# Minibinder variants against a nucleotidyltransferase family protein

The target was a nucleotidyltransferase family protein from Gammaproteobacteria.

Target sequence: MNKQKLKHLIQQVPELIETAEVCQEVGLPNFYIAGGAITQIIWNSIDRKPFLAQVKDFDVVYFDRSNLVTEDEFKNRIGSLLSHSVDVDVKNQALIHERYSKKFGCSIQAYERVEQGIESWLSAFAIGFTLDSEGNIQLFTPYGLDDAFNMLIKPNKKAMTETNYNKMTDGYKDRWQKVQVLPWS

Starting binder sequence: MTLERHRESVESFLDHMNKMFTKALTDPVSDGERAERLAHAQARFDRYLGWLREDYEGILAAAQ

A model of the two together, with the target as the first chain:
């Protein structure tokens, strides 16, 4: 039910479809358009707002161990082909462990698939889609869609601190008044 | 889907298609690349019409 609703929402947002088609065109390996923008579009639909109201950017994640084409190269190629003005951020999930080590001074295991990056997010934001070779929408929703459609943000104590959770979630209720942010405790 | 939401969706799609066609017609690209971009824009337009037709067929079936 919620998966069919989400597919139908995505079909109604031409900027999302164009972004996914351009990602295929430039050969972005194992990509999803995922995260906060998808959830925000769900919330805008529920609130009867324009689908992209207050959506700042689209997050695109992909997986390429070779890194022969860099994130910045892919971002520039994608940006040159897009007709819409929504900013697109592009992140190679094969590189996340290196960024984690540099930022925090300790190691995590390298990912083996793009889906592992999405699986590390809060349940309300762990939502992505891609296109298959025939142009059909394929969803990845490892924790389902109930939290997003119920406008509910829950902490993930394994993945973040209370301070980061509070910073990350600050402002969502201002932009989407029905959003319920559960306390850390 | 409400009538207002449906109208907004159609308007948003048509506005986006105008942007795609305008960009394909005005970007400084070769004739071959321009033709390819116009074909992609046409294919996107046709795909949307297919989705829209499915919506209308569903509405008509529910009314029976």
């Amino acid at each position: 039910m919620n998966k069919q609703k989400l597919k139908h929402l995505i079909q109604q947002v031409p900027e999302l479809i164009e972004t996914a088609e351009v990602c295929q065109e430039v050969g972005l390996p194992n990509f999803y358009i995922a995260g906060g923008a998808i959830t925000q579009i769900i919330w805008n639909s529920i609130d009867r707002k324009p689908f992209l109201a207050q959506v700042k950017d689209f997050d695109v994640v992909y997986f390429d161990r070779s890194n022969l084409v860099t994130e910045d190269e892919f971002k520039n190629r994608i940006g040159s082909l897009l007709s819409h003005s929504v900013d697109v951020d592009v992140k190679n999930q094969a590189l996340i462990h290196e960024r984690y080590s540099k930022k925090f001074g300790c190691s995590i295991q390298a990912y083996e698939r793009v889906e592992q990056g999405i699986e590390s997010w809060l349940s309300a934001f762990a939502i992505g889609f891609t296109l298959d070779s025939e142009g059909n929408i394929q969803l990845f929703t490892p924790y389902g869609l109930d939290d997003a459609f119920n406008m509910l943000i829950k902490p993930n104590k394994k993945a973040m601190t209370e301070t980061n959770y509070n910073k990350m979630t600050d402002g969502y209720k201002d932009r989407w008044q029905k959003v319920q942010v559960l306390p850390w405790s | 889907m409400t009538l207002e939401r449906h109208r907004e969706s159609v308007e948003s799609f048509l506005d986006h298609m105008n942007k795609m066609f305008t960009k394909a017609l005005t970007d400084p690209v070769s004739d071959g690349e321009r033709a390819e971009r116009l074909a992609h824009a046409q294919a996107r337009f046709d795909r949307y019409l297919g989705w829209l037709r499915e919506d209308y067929e569903g509405i008509l079936a529910a009314a029976q």

All structures and effects on binding described here were predicted by computation rather than measured.

(1) The candidate carrying R5Y was predicted to underperform the starting design, the first incumbent, in binding the target. In the binder's first helix, Arg5 had hydrogen-bonded to the backbone of target Lys49 and rested against target Phe51. Tyrosine kept only the Phe51 contact, so the ring apparently offered nothing to make up for the lost hydrogen bond.

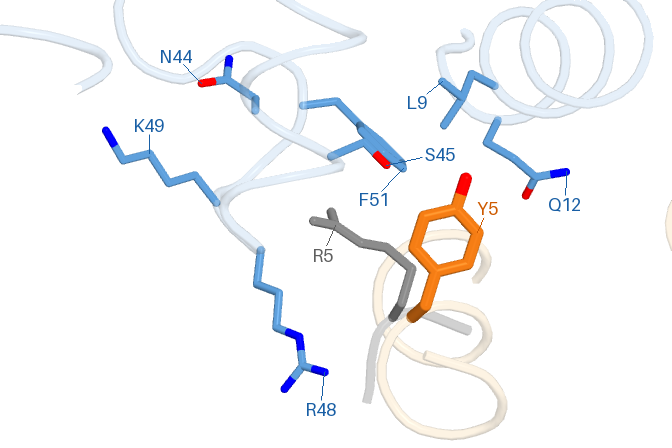
R5Y near target Lys49 and Phe51, with the old side chain in gray, the new one in orange and target residues in blue. Dashes in these pictures mark polar contacts in a single prediction; a bond that most other predictions lack is treated as absent in the text.

(2) The R5G variant lost a great deal of predicted affinity. Glycine removed the side chain that had reached target Lys49 and Phe51, and the binder could no longer be placed reliably. Glycine also favors a flexible backbone, which may have loosened the start of the first helix.

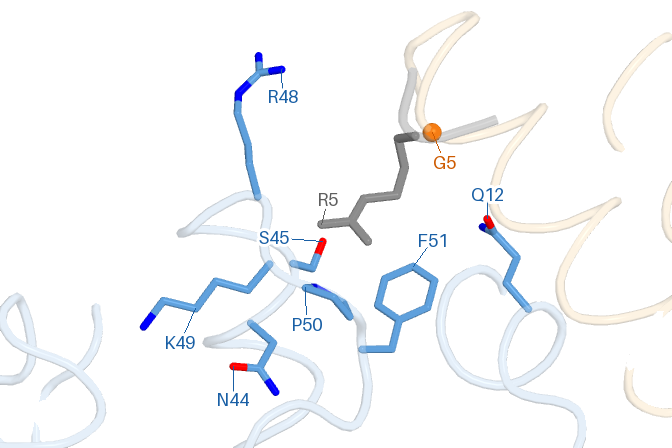
R5G beside target Arg48, Lys49, Pro50 and Phe51.

(3) Against the target, the R44H form was predicted to perform far worse than the incumbent. From the binder's second helix, Arg44 had formed a salt bridge with target Glu21, hydrogen-bonded to the backbone of target Pro14 and lain against target Ile17 and Glu18. The variant had no dependable binding geometry. Histidine, shorter and mostly uncharged, was probably a poor partner for this acidic patch.

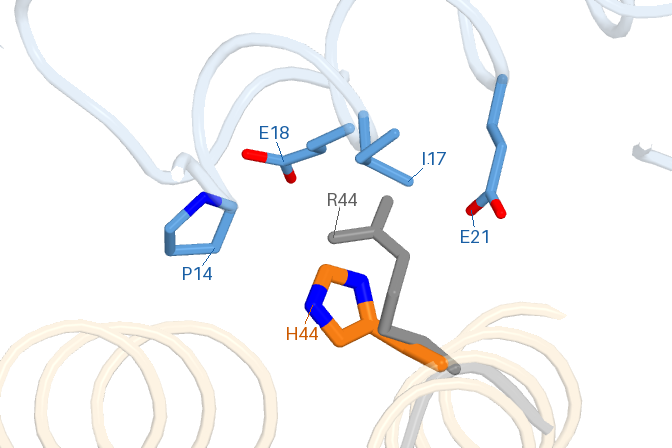
R44H laid onto the earlier design's pose, with target Pro14, Ile17, Glu18 and Glu21.

(4) Against the incumbent, S12R likely won on predicted binding. Ser12, in the binder's first helix, had only grazed target Pro14, whereas arginine formed a salt bridge with target Glu15. The added reach and positive charge plausibly accounted for the gain, and S12R was carried forward.

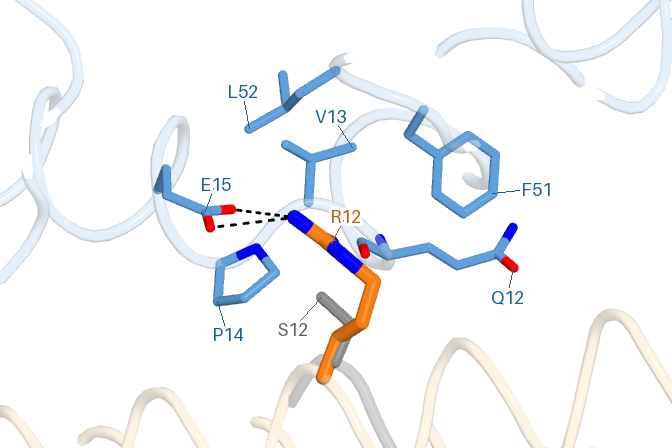
S12R with target Gln12, Pro14, Glu15 and Phe51.

(5) With R5A, predicted binding held roughly steady versus the incumbent. Binder Ala5 made no lasting target contact, and binder Ser9 came away from target Gln12. Binder Arg12 gave up target Glu15 and settled against target Phe51, which may have compensated for the missing Arg5. A long side chain at position 5 thus seemed dispensable, at least with Arg12 present. The replacement was not kept.

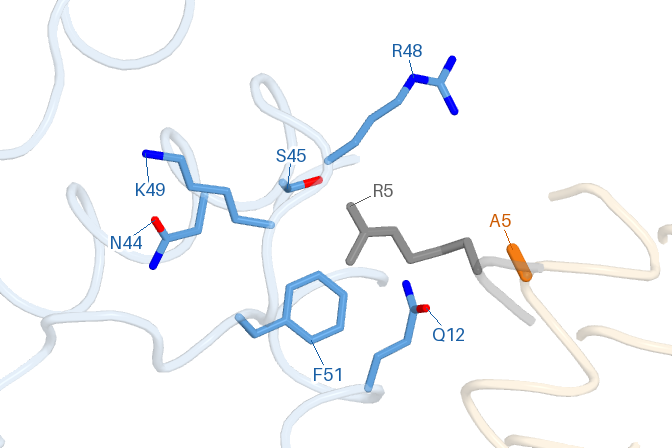
R5A near target Gln12, Arg48, Lys49 and Phe51.

(6) The candidate carrying R5E outperformed the incumbent in modelled binding. Binder Glu5 exchanged the contacts with target Lys49 and Phe51 for a salt bridge with target Arg48. As with alanine, binder Arg12 moved from target Glu15 to Phe51, and binder Ser9 eased off target Gln12. Since those shifts had accompanied only a tie in R5A, the new charge pair was the likeliest source of the gain. R5E joined S12R in the incumbent.

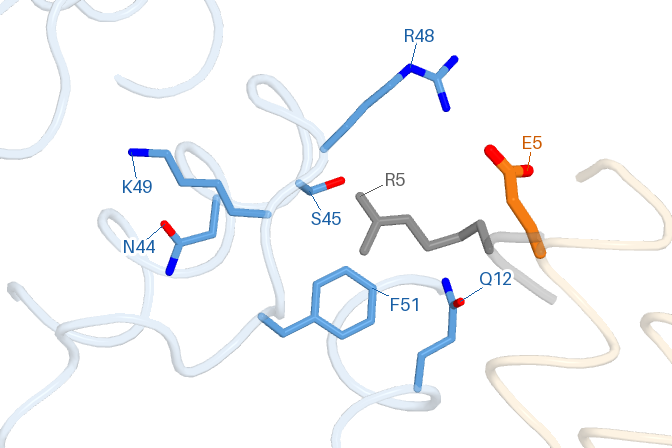
R5E beside target Arg48, Lys49 and Phe51.

(7) The S9P variant suffered a large loss of predicted affinity. Proline sat more closely against target Gln12 than binder Ser9 had, binder Arg12 returned from target Phe51 to Glu15, and binder His40 gained a hydrogen bond and packing with target Glu21. However, binder Met1 left target His8, and binder Arg44 lost a salt bridge it had by then made with target Glu18. Proline lacks the backbone hydrogen that a helix needs, so distortion of the first helix may have caused these scattered changes.

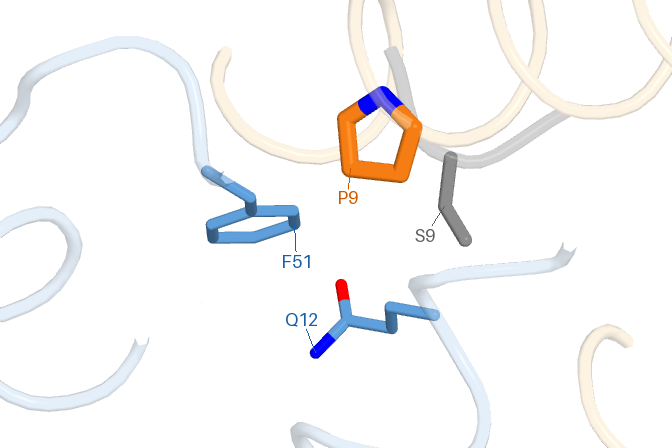
S9P with target Gln12 and Phe51.

(8) The form combining F13V and Y48F was predicted to perform better against the target than the incumbent. Binder position 13, in the first helix, brushed target Pro14 both before and after, and position 48, in the second, stayed against target Pro14 and Ile17. Elsewhere, binder Arg44 gained packing against target Glu18, while binder His16 lost contact with target His84. Dropping the tyrosine hydroxyl may have suited the nonpolar surface, but neither replacement was tested alone, so neither could be given the credit. Both were carried forward.

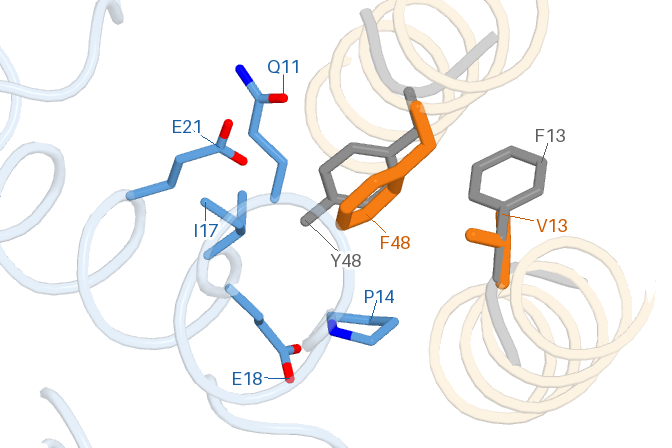
F13V and Y48F near target Gln11, Pro14, Ile17 and Glu18.

(9) Against the incumbent, H16K likely lost on predicted binding, and by a wide margin. His16, in the binder's first helix, had nestled among target Pro14, Glu15 and Glu18 and hydrogen-bonded to the last of these. The variant bound in a different arrangement, with its Lys16 hydrogen-bonded to target Gln24 and lying against that residue and target Glu25. Despite the surrounding acids, the original site seemed to need the compact ring more than a positive charge.

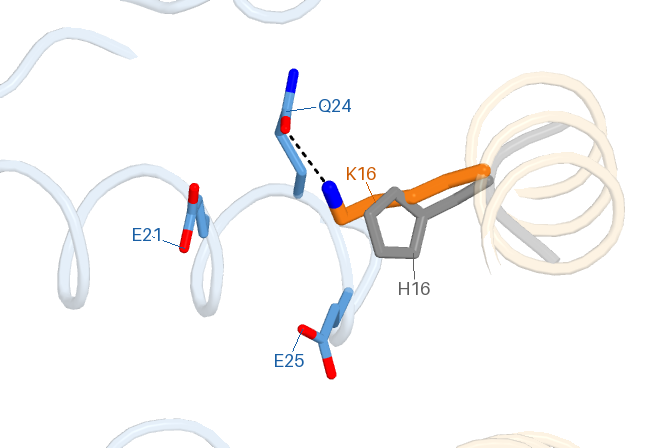
H16K with target Glu21, Gln24 and Glu25, the old binder laid onto the new pose.

(10) With E8M and R12K together, computed binding deteriorated sharply versus the incumbent. Position 8, in the binder's first helix, had no stable target contact as either residue. Binder Arg12 had hydrogen-bonded to the backbone and side chain of target Gln12 and leaned on target Phe51, whereas lysine held no partner and the binder sat differently. Losing arginine's flat, hydrogen-bonding tip was a plausible cause, though an effect of E8M could not be excluded.

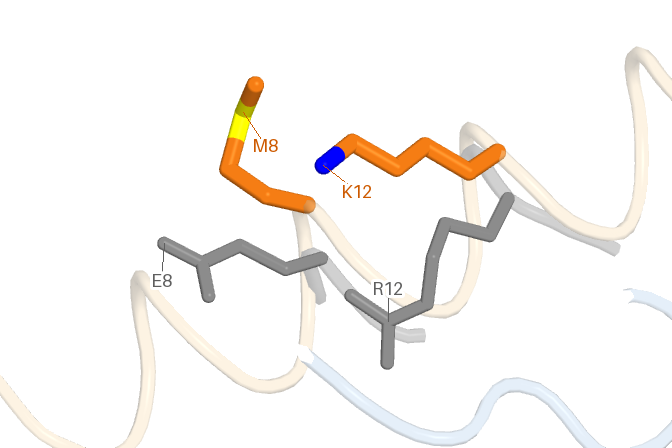
E8M and R12K, the old binder laid onto the new pose, with no target residue close enough to be drawn.

(11) The candidate carrying D55L fell far short of the incumbent in predicted binding. Asp55, late in the binder's second helix, had touched target His8 and hydrogen-bonded to it. Leucine is similarly branched but its side chain cannot form that bond, which may explain why no reliable complex emerged.

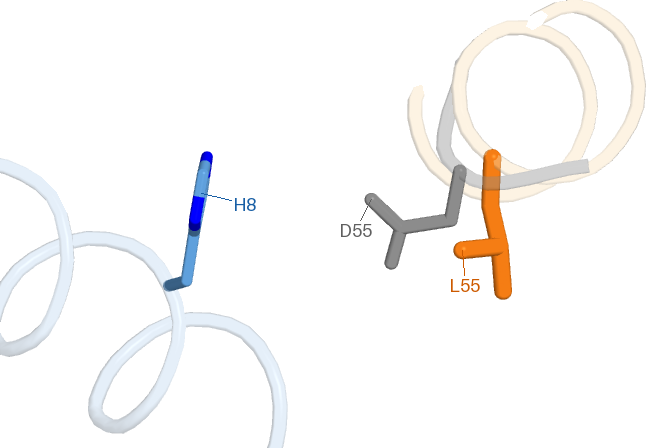
D55L beside target His8.

(12) The D55S variant also lost much of its predicted affinity, and its placement on the target was uncertain. Serine can form hydrogen bonds, but it is shorter than aspartate and neutral. Together with the leucine result, this suggested that pairing with target His8 took the reach or charge of the carboxylate, and that polarity alone was not enough.

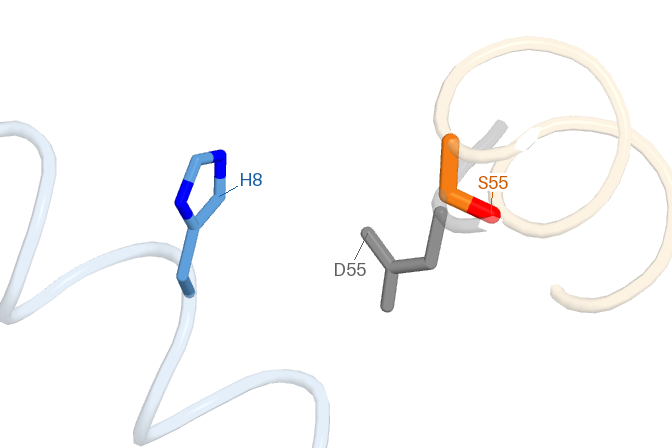
D55S beside target His8.

(13) Against the target, the R12Q form was expected to perform far worse than the incumbent. The binder's new glutamine only skimmed target Gln12, Pro14 and Phe51, without arginine's hydrogen bonds or close packing. This single replacement supported the idea that the position depended on arginine's length and guanidinium group, in line with the serine and lysine results.

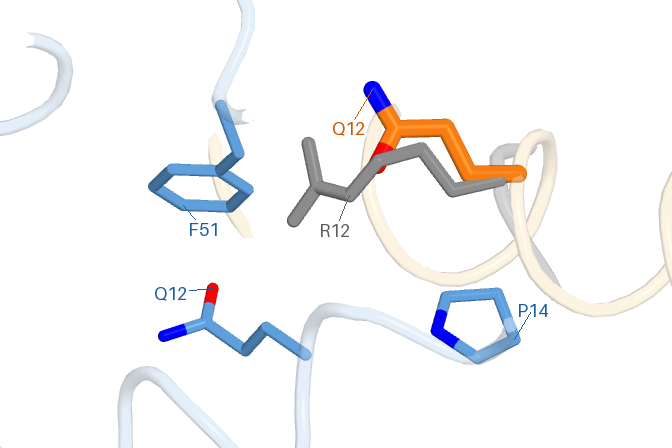
R12Q with target Gln12, Pro14 and Phe51.

(14) Against the incumbent, D31E likely tied on predicted binding. Position 31, early in the binder's second helix, had no persistent target contact with either acid. A conservative replacement away from the interface appeared to matter little, and the incumbent kept Asp31.

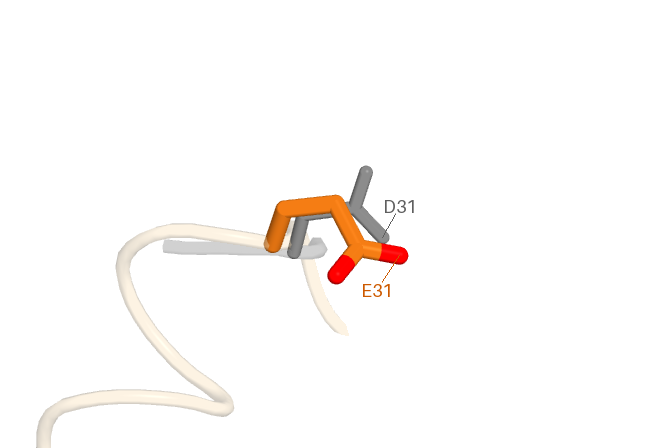
D31E, with no target residue close enough to be drawn.

(15) With R47H, modelled binding deteriorated greatly versus the incumbent. Arg47, in the binder's second helix, had formed a salt bridge with target Glu21 while lying against target Gly135 and hydrogen-bonding to its backbone. Histidine retained only the packing, and binder Arg44 also lost its packing against target Glu18. The ring presumably lacked the charge and span to engage both partners.

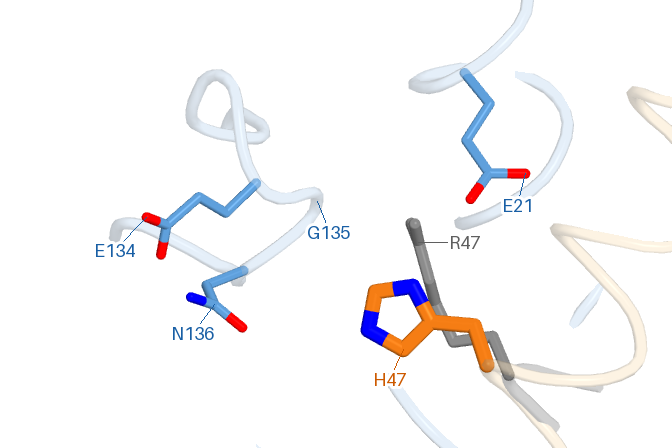
R47H near target Glu21, Glu134, Gly135 and Asn136.

(16) The candidate carrying R47L was predicted to bind far more weakly than the incumbent. The links to target Glu21 and Gly135 disappeared, and the binder shifted to a position in which its Leu47 made only glancing contact with target Leu81. As with histidine, the loss of arginine's polar interactions was the probable cause.

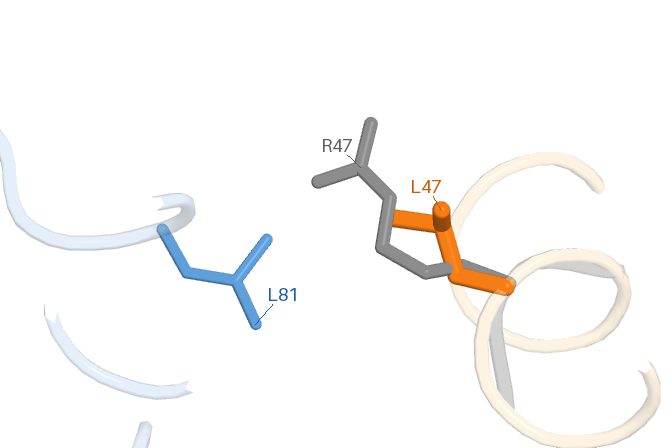
R47L with target Leu81, the old binder laid onto the new pose.

The best design overall was candidate 8, which carried R5E, S12R, F13V and Y48F. It was predicted to bind far better than the starting design, and its interface was modelled with confidence.

Final binder sequence: MTLEEHRESVERVLDHMNKMFTKALTDPVSDGERAERLAHAQARFDRFLGWLREDYEGILAAAQ

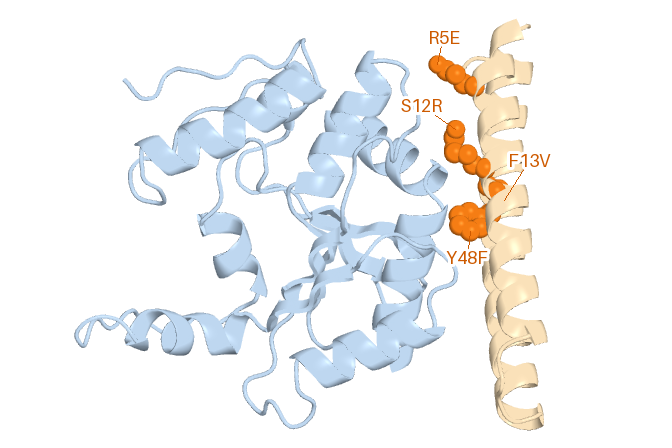
The whole final complex, with the target in pale blue, the binder in pale orange and the side chains that differ from the start as orange spheres.

On the binder's second helix, the predictions favored arginines facing the target's acidic helix. Arg44 paired with target Glu18, Glu21 and Glu25, and Arg47 linked target Glu21 to the Gly135 backbone. Further along, binder Phe48 and Trp51 laid aromatic rings over target Gln11, Pro14 and Ile17, although Phe48 was tested only together with Val13 and Trp51 was never varied. Aspartate was preferred at binder position 55, opposite target His8.

On the first helix, the predictions favored Glu5 opposite target Arg48, Arg12 against target Gln12 and Phe51, and the His16 ring among target Pro14, Glu15 and Glu18. Binder Met1, Met20, Lys23 and His40 also made contacts, but their preferences went untested.

The predictions argued against glycine at binder position 5 and proline at 9, both poor helix formers, and less strongly against tyrosine at 5. They also disfavored shorter, neutral side chains in place of the arginines at 12, 44 and 47, lysine at 16, and leucine or serine at 55.